# Nanobody design against a winged helix DNA-binding domain-containing protein from Actinomycetes

Target: MARRMLCGMRHLKDDELVPALSAELGEELRAAAYARVDTVLGPARMLSPLGNYLIARPAARAAAHRITERTDVPLDAAMILGVTADALHVWRADPMLNRVGEHVGQVALDRITDLTVTPGRSWQQVTIVLVGGEKIEIEGRGAAHLLAAAYRESRAG

Starting nanobody, numbered sequentially: QVQLQESGGGLVQAGGSLRLSCTVSGRTFSIYVMGWFRQAAGKGREFVAAMRWFRGKTYHTDSVKGRFTISKDSAKNTMYLQMNSLKPEDTAVYYCAHRGASRRSWSPESYRNWGQGTQVTVSS

A model of the two together, with the target as the first chain:
Amino acid sequence: MARRMLCGMRHLKDDELVPALSAELGEELRAAAYARVDTVLGPARMLSPLGNYLIARPAARAAAHRITERTDVPLDAAMILGVTADALHVWRADPMLNRVGEHVGQVALDRITDLTVTPGRSWQQVTIVLVGGEKIEIEGRGAAHLLAAAYRESRAG
Amino acid sequence: QVQLQESGGGLVQAGGSLRLSCTVSGRTFSIYVMGWFRQAAGKGREFVAAMRWFRGKTYHTDSVKGRFTISKDSAKNTMYLQMNSLKPEDTAVYYCAHRGASRRSWSPESYRNWGQGTQVTVSS
């Protein structure tokens, strides 16, 4: 049956991510969280409105692109990370508007040797260590701490 | 980006078999579902079969269930469509395509990259 192309992004609150995106995948997400490439880790911290627009946002997109090109791990500057039994999934997203776009891609968990989340007030540091030792450092919010638990559960099975 | 190329089409008599191949190259992380579609002369593209790329789960349209089997060889980055008990109604150009997970529709509009197509002709 033909299905009309959906326009725009869905509005999903943090606690709606797992049920909605599990239904989309047709398999259970063990955890999911909004995430972003941290501009603090970028080349400059220009906090003026113009400096933020011209430097911080483009820098996050460039960093995500460089990581993706180098590692074949599909990142976006702003995204959802979700963990299933066998993969880390990525969706485009806008964390400020609680909107979720299209699925970008996935990476098998057997390419990941460690996934940790360091607690924070709202944005928590997420560290992904790849086979070969390279580290990806990004931020997650809400239930991001559950991504690490889900990763460990998935790898134990 | 992802590039797809079909091969294996040709002429076969009704009741015969063919195996189509779809070779995948490029950045494959965006592939969640790979699918086969077909287009008969004067008609739109219709869904034939699909598979989840990593997990291997498969889907077939009703008219080909039991006759067509979708599979892959991960070492060769190749998807296959084994077509058995072919009928004249199966005559079409066959295409492979891929999509991400966000769209669960089997319609052609949900798929992003397509191959060039391979002709299958089933004579009566």

All structures and changes in binding described here were predicted computationally, and none was confirmed by measurement.

## The binder's CDR3 and neighbouring loops

Once p.Arg55Tyr + p.Ala101Ser was introduced, the nanobody became a weaker predicted binder. The mutations removed a CDR2 charge and added a CDR3 hydroxyl. Neither design could be placed reliably on the target, so contacts offered no explanation, and the starting design remained the running best.

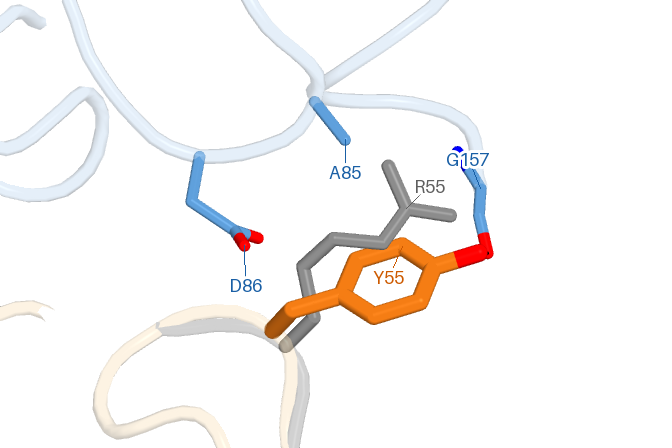
The p.Arg55Tyr site with target Ala85 and Asp86, the old binder laid onto the new pose; close-ups show old side chains in gray, new ones in orange and target residues in blue. Here and below, any dashes link polar atoms that lie close in one sampled model; the text counts only contacts that most of the models share.

Our model estimated that p.Tyr32Phe + p.Ser102Asp + p.Arg112Ser diminished binding. CDR1 lost a hydroxyl and CDR3 became more negative, but the binding mode stayed uncertain. The mutant was dropped.

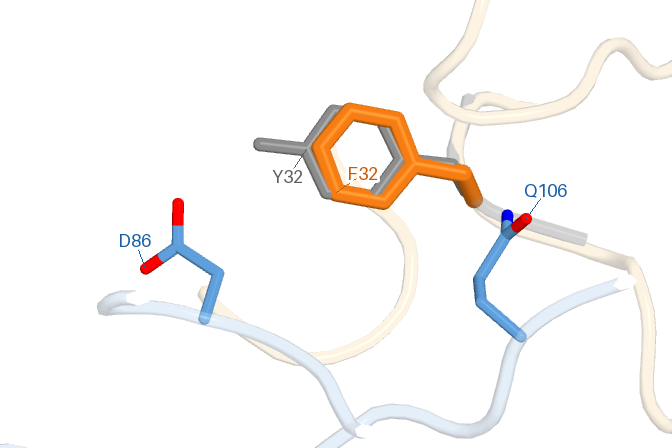
The p.Tyr32Phe site with target Asp86 and Gln106, the old binder laid onto the new pose.

With p.Ala101Leu + p.Arg103Thr, the nanobody was predicted to bind more loosely. Adding hydrophobic bulk to CDR3 while removing a charge yielded no dependable interface, and neither mutation was kept.

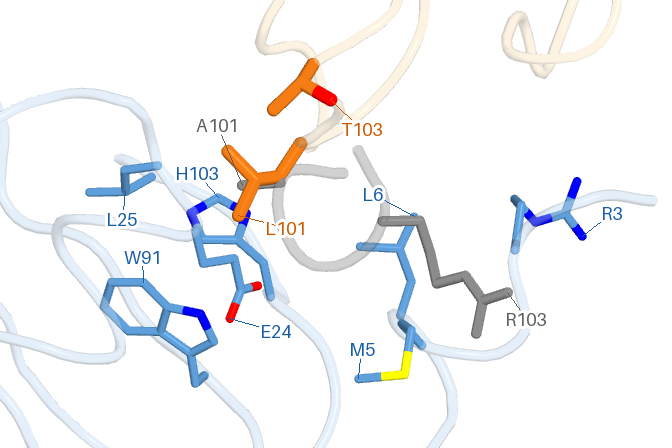
The p.Ala101Leu and p.Arg103Thr sites with target residues including Glu24, Leu25, Trp91 and His103.

Introducing p.Ser30Asp + p.Arg104Lys + p.Ser107Ala made a weaker binder in the prediction. This mutant put an acid in CDR1 and made modest changes to CDR3. It was set aside, its placement too uncertain to suggest a cause.

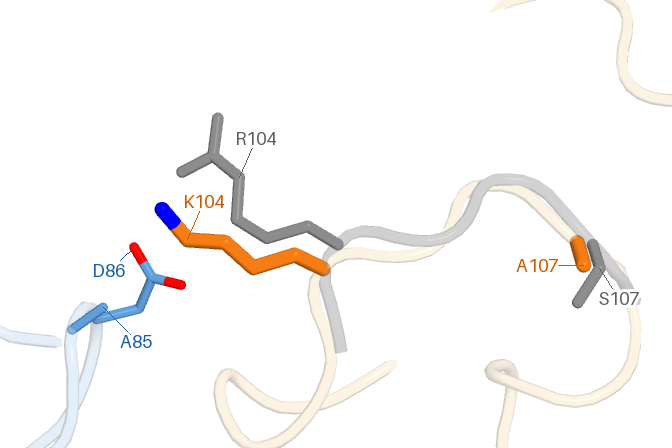
The p.Arg104Lys and p.Ser107Ala sites with target Ala85 and Asp86, the old binder laid onto the new pose.

For p.Phe29Leu + p.Arg103Tyr + p.Arg104Lys, the model estimated reduced binding. An aromatic ring left CDR1 and another entered CDR3, again without a credible complex. The starting design stayed the running best.

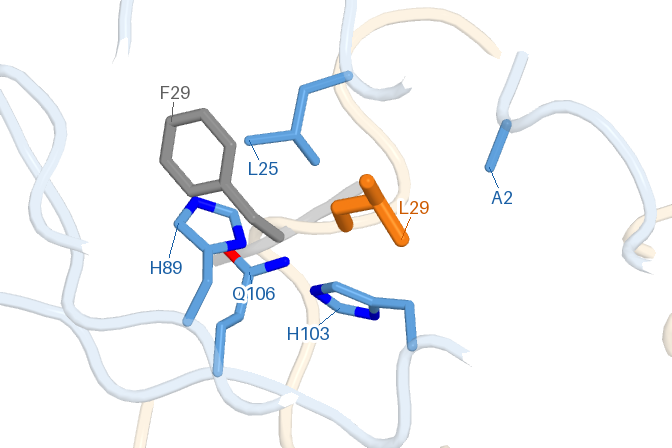
The p.Phe29Leu site with target Leu25, His89, His103 and Gln106, the old binder laid onto the new pose.

## CDR1, CDR2 and the target strand around Gln106

The mutant carrying p.Phe29Tyr + p.Phe54Ile + p.Arg55Lys was predicted to bind far more tightly and became the running best. A well-defined interface appeared. In CDR1, Tyr29 rested against target Thr68, Asp72 and Pro74, and its backbone hydrogen-bonded to that of target Gln106. In CDR2, Ile54 lay against target Asp86, Ala87, Gln106, Val107 and Ala108, while Lys55 only grazed target Glu27 and Asp86.

Tyrosine plausibly suited a partly polar site beside a proline, and isoleucine may have fitted the strand surface better than a phenyl ring. Because the mutations arrived together, none could be credited alone.

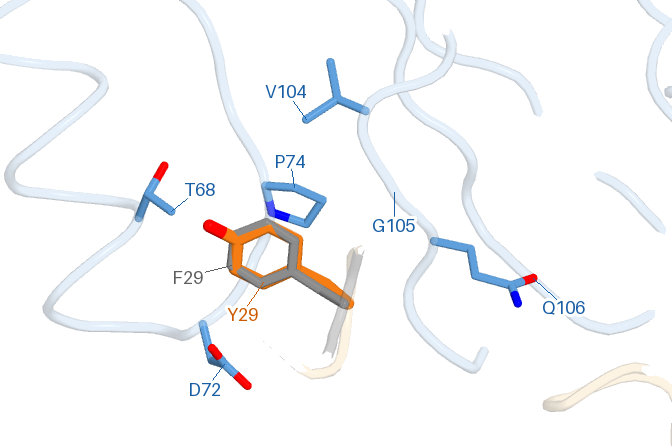
The p.Phe29Tyr site with target Thr68, Asp72, Pro74 and Val104 to Gln106.

Once p.Ile31Lys + p.Tyr32Gln + p.Ile54Trp was introduced, predicted binding became far weaker, and the mutant was discarded. The binder's Ile31 had made a backbone hydrogen bond with target Gln106, and its Tyr32 had contacted target Leu25 and His89 while hydrogen-bonding to the Leu25 backbone. The mutant had no reliable placement. Tryptophan may have been too large for the Ile54 site, or the polar CDR1 replacements may have removed useful hydrophobic surface.

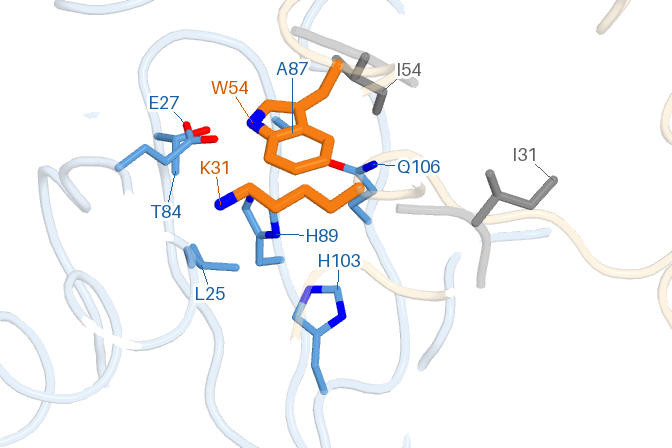
The p.Ile54Trp and p.Ile31Lys sites with target Leu25, Ala87, His89 and Gln106, the mutant laid onto the earlier pose.

Our model estimated that p.Thr28Ile + p.Tyr29Arg + p.Ala101Val diminished binding, so the running best stood. Binder position 28 lost its faint contact with target Asp72, while Val101 added target Glu24 to the existing His103 contact. Arg29 kept the backbone bond and formed a salt bridge with target Asp72, but it lost Thr68 and came close to target Arg111. Repulsion between the arginines may have offset the salt bridge.

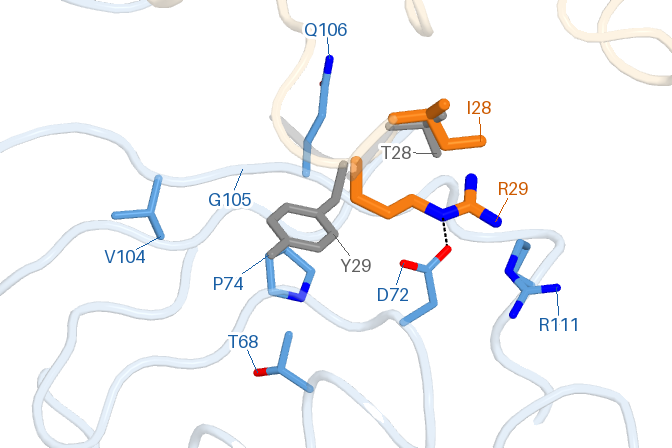
The p.Tyr29Arg and p.Thr28Ile sites with target Thr68, Asp72, Pro74 and Arg111.

With p.Ser30Asn + p.Ser107Asp, the nanobody was expected to bind more loosely, and the pair was not kept. Binder Ser30 had only brushed target Val104 and Gly105, whereas the longer Asn30 hydrogen-bonded to the Val104 backbone. Binder position 107, in CDR3, made no lasting target contact as either residue. The contacts did not explain the loss, though the added charge could have acted indirectly.

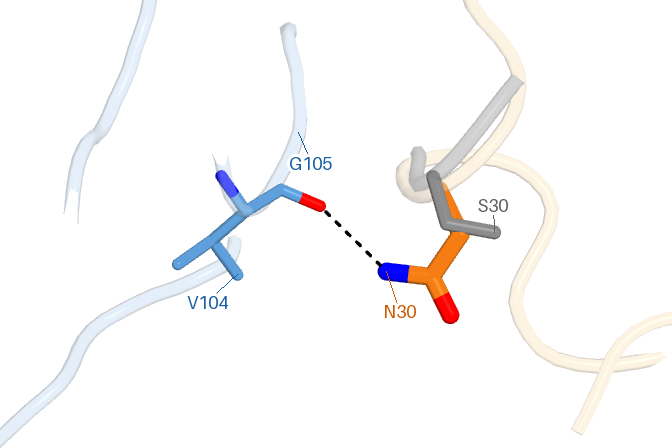
The p.Ser30Asn site with target Val104 and Gly105.

## The target's Glu24 to Glu27 segment and adjoining strands

Adding p.Met34Val + p.Ala101Pro gave a tighter predicted binder, which became the running best. Binder Ala101 had contacted only target His103, but Pro101 also reached Glu24 and Leu25 in the nearby helix. Proline offers more nonpolar surface and restricts the backbone, which may have steadied CDR3. Binder position 34 stayed off the interface, although an internal contribution from valine could not be excluded.

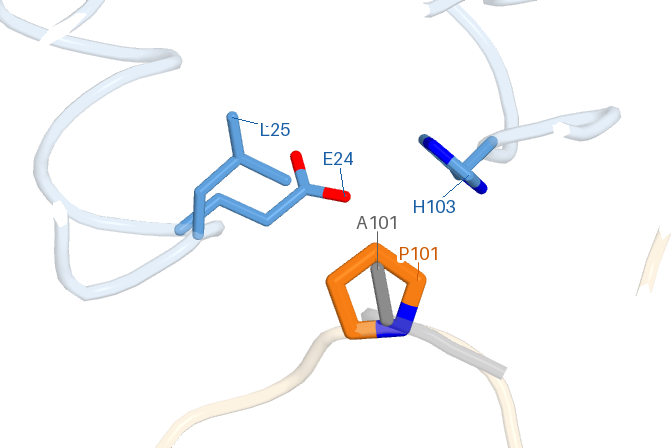
The p.Ala101Pro site with target Glu24, Leu25 and His103.

The model estimated that p.Tyr32Leu + p.Ile54Val + p.Pro101Leu left binding about the same, and the running best was retained. On the binder, Leu32 lost tyrosine's hydrogen bond and only skimmed target Leu25, His89 and Gln106. Val54 held target Asp86, Gln106 and Ala108 but gave up Ala87 and Val107, while Leu101 preserved proline's contacts. These positions appeared to tolerate some aliphatic substitution, though opposing effects could have cancelled.

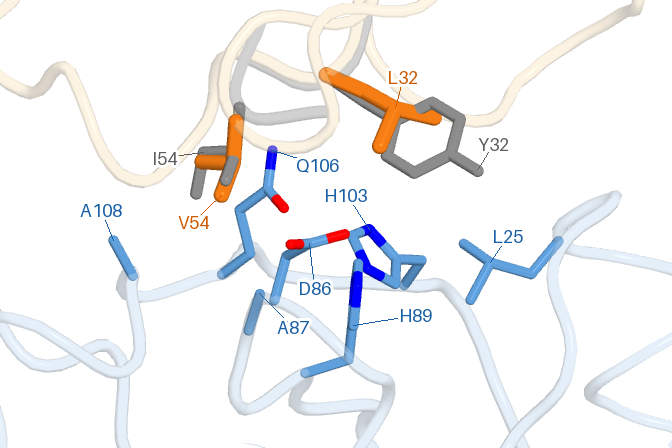
The p.Ile54Val and p.Tyr32Leu sites with target Leu25, Asp86, His89, Gln106 and Ala108.

The p.Arg27Val + p.Ser30Val + p.Ile54Leu mutant was predicted to bind far more loosely and was dropped. It no longer settled into a dependable position. Valine at binder position 27 could not reproduce arginine's salt bridge with target Glu69, and Val30 put a nonpolar group where serine had bordered the target strand. Leu54 also lacked the β-branching shared by isoleucine and valine. Any of these could have contributed.

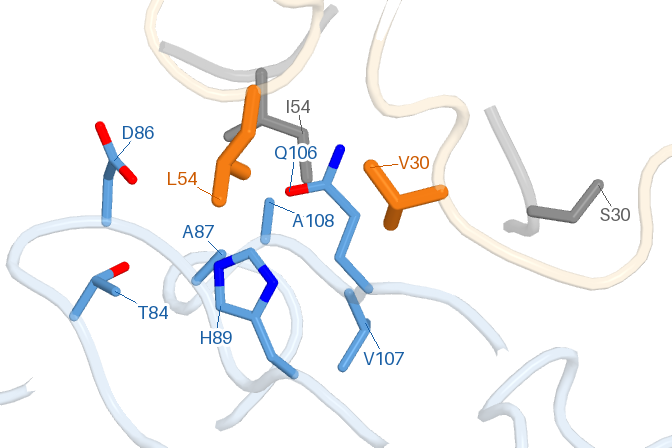
The p.Ile54Leu and p.Ser30Val sites with target Asp86, Ala87 and Gln106 to Ala108, the mutant laid onto the earlier pose.

Once p.Tyr29Met + p.Ile54Tyr was introduced, the nanobody became a far weaker predicted binder with no trustworthy binding mode, and it was not carried forward. Flexible methionine replaced the binder's ring beside target Pro74, and a ring replaced its compact side chain beside target Ala87 and Ala108. The result was consistent with position 54 disfavoring aromatics, although the loss of Tyr29 might have sufficed.

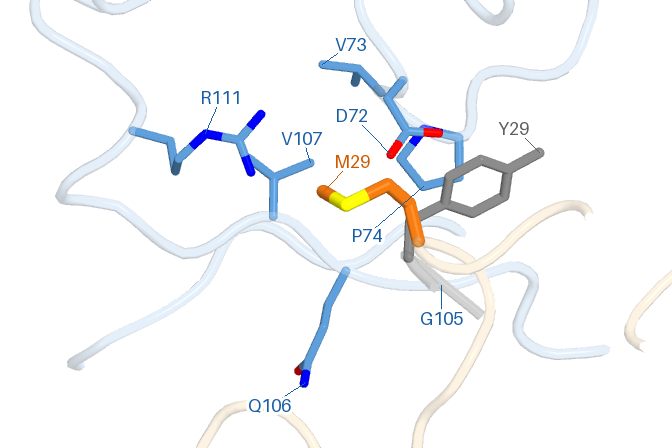
The p.Tyr29Met site with target Asp72, Pro74, Gln106 and Arg111.

Our model estimated that p.Arg52Gln + p.Pro101Ala weakened binding, so both mutations were rejected. In CDR2, Arg52 had formed a salt bridge with target Glu27, whereas neutral Gln52 made only glancing contact with Leu25 and Glu27. Binder Ala101 fell back to target His103 alone. Binder Tyr32 gained a hydrogen bond to target Glu27 and contact with Gln106, which apparently did not compensate.

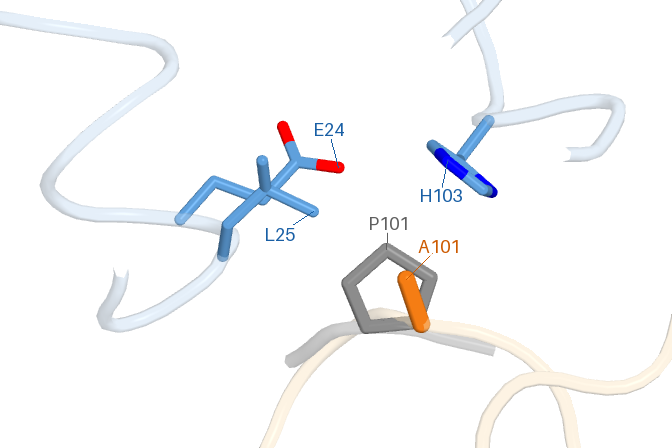
The p.Pro101Ala site with target Glu24, Leu25 and His103.

With p.Arg27Gln + p.Lys55Arg + p.Pro101Asp, binding was predicted to be far looser, and the running best was unchanged. In that design, binder Arg27 had paired with target Glu69, and Lys55 had formed salt bridges with target Glu27 and Asp86. The mutant could not be positioned with any certainty. Arg55 preserved the charge in a bulkier form, but Gln27 removed one, and Asp101 put an acid at a site bordering target Glu24 and Leu25. Repulsion there was a plausible but untested cause.

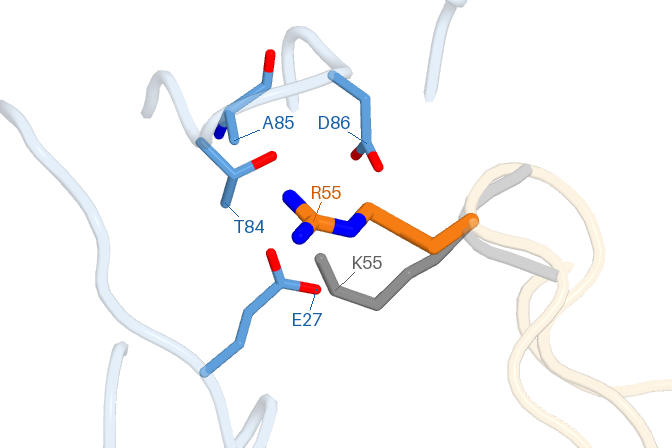
The p.Lys55Arg site with target Glu27 and Thr84 to Asp86, the mutant laid onto the earlier pose.

Introducing p.Ser30Asn + p.Tyr32Leu + p.Trp106Ser produced a tighter predicted binder and a new running best. Binder Asn30 again hydrogen-bonded to the target's Val104 backbone. Leu32 kept contact with target Leu25 but lost tyrosine's hydrogen bond and the His89 contact. Elsewhere, binder Arg52 settled against target Glu27, and Pro101 lost Leu25. Binder position 106, in CDR3, had no persistent target contact before or after.

Asn30 had earlier appeared in a mutant predicted to be weaker, and Leu32 in one predicted to be unchanged. The gain therefore belonged to the combination, possibly including an indirect effect of removing tryptophan.

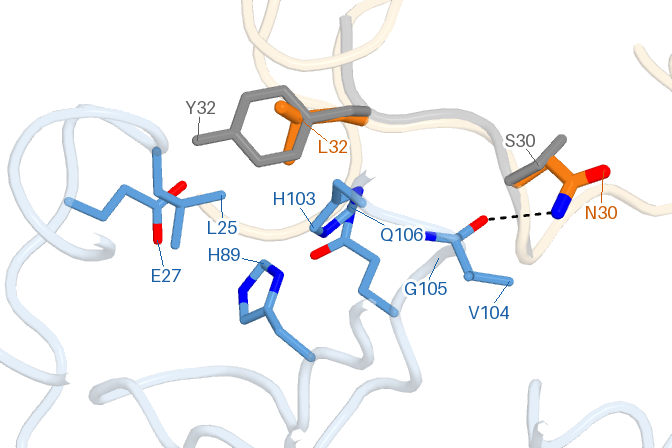
The p.Tyr32Leu and p.Ser30Asn sites with target Leu25, His89, Val104 and Gln106.

## The whole interface

This last mutant was the best overall, with a confidently modelled interface and far stronger predicted binding than the start. It carried p.Phe29Tyr + p.Ser30Asn + p.Tyr32Leu + p.Met34Val + p.Phe54Ile + p.Arg55Lys + p.Ala101Pro + p.Trp106Ser.

Final nanobody: QVQLQESGGGLVQAGGSLRLSCTVSGRTYNILVVGWFRQAAGKGREFVAAMRWIKGKTYHTDSVKGRFTISKDSAKNTMYLQMNSLKPEDTAVYYCAHRGPSRRSSSPESYRNWGQGTQVTVSS

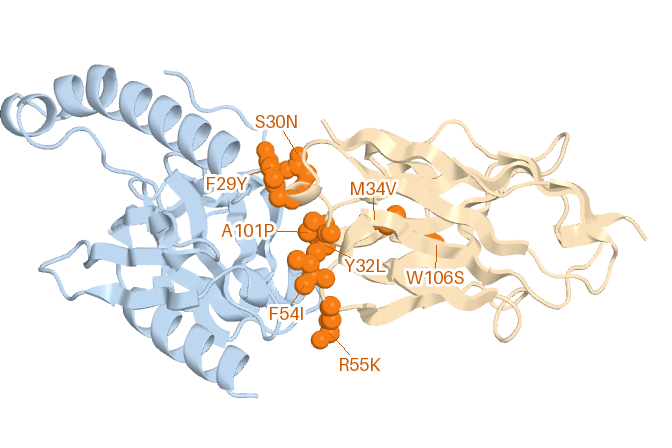
The final complex, with the target in pale blue, the binder in pale orange and side chains that differ from the start as orange spheres.

The predictions favored a CDR1 that hydrogen-bonded along the target's Val104 to Gln106 strand, through the backbones of Tyr29 and Ile31 and through Asn30. Tyrosine at binder position 29 also covered target Thr68, Asp72 and Pro74. In CDR2, they favored a β-branched aliphatic residue at 54, isoleucine or possibly valine, against the target surface around Ala87 and Ala108.

Around the target's Glu24 to Glu27 segment, the preferred binder residues were leucine or tyrosine at 32 against Leu25, and proline or possibly leucine at 101 against Glu24 and His103. Arg52 supplied a salt bridge to target Glu27 and a hydrogen bond to the Leu25 backbone, with Lys55 also beside Glu27.

The predictions argued against aromatics or leucine at binder position 54, a positive charge at 29 near target Arg111, an acid at 101, and removal of Arg52. They also cautioned against replacing binder Arg27, although its salt bridge was not evident in the final model. Every mutant combined several mutations, so each of these preferences remained an inference.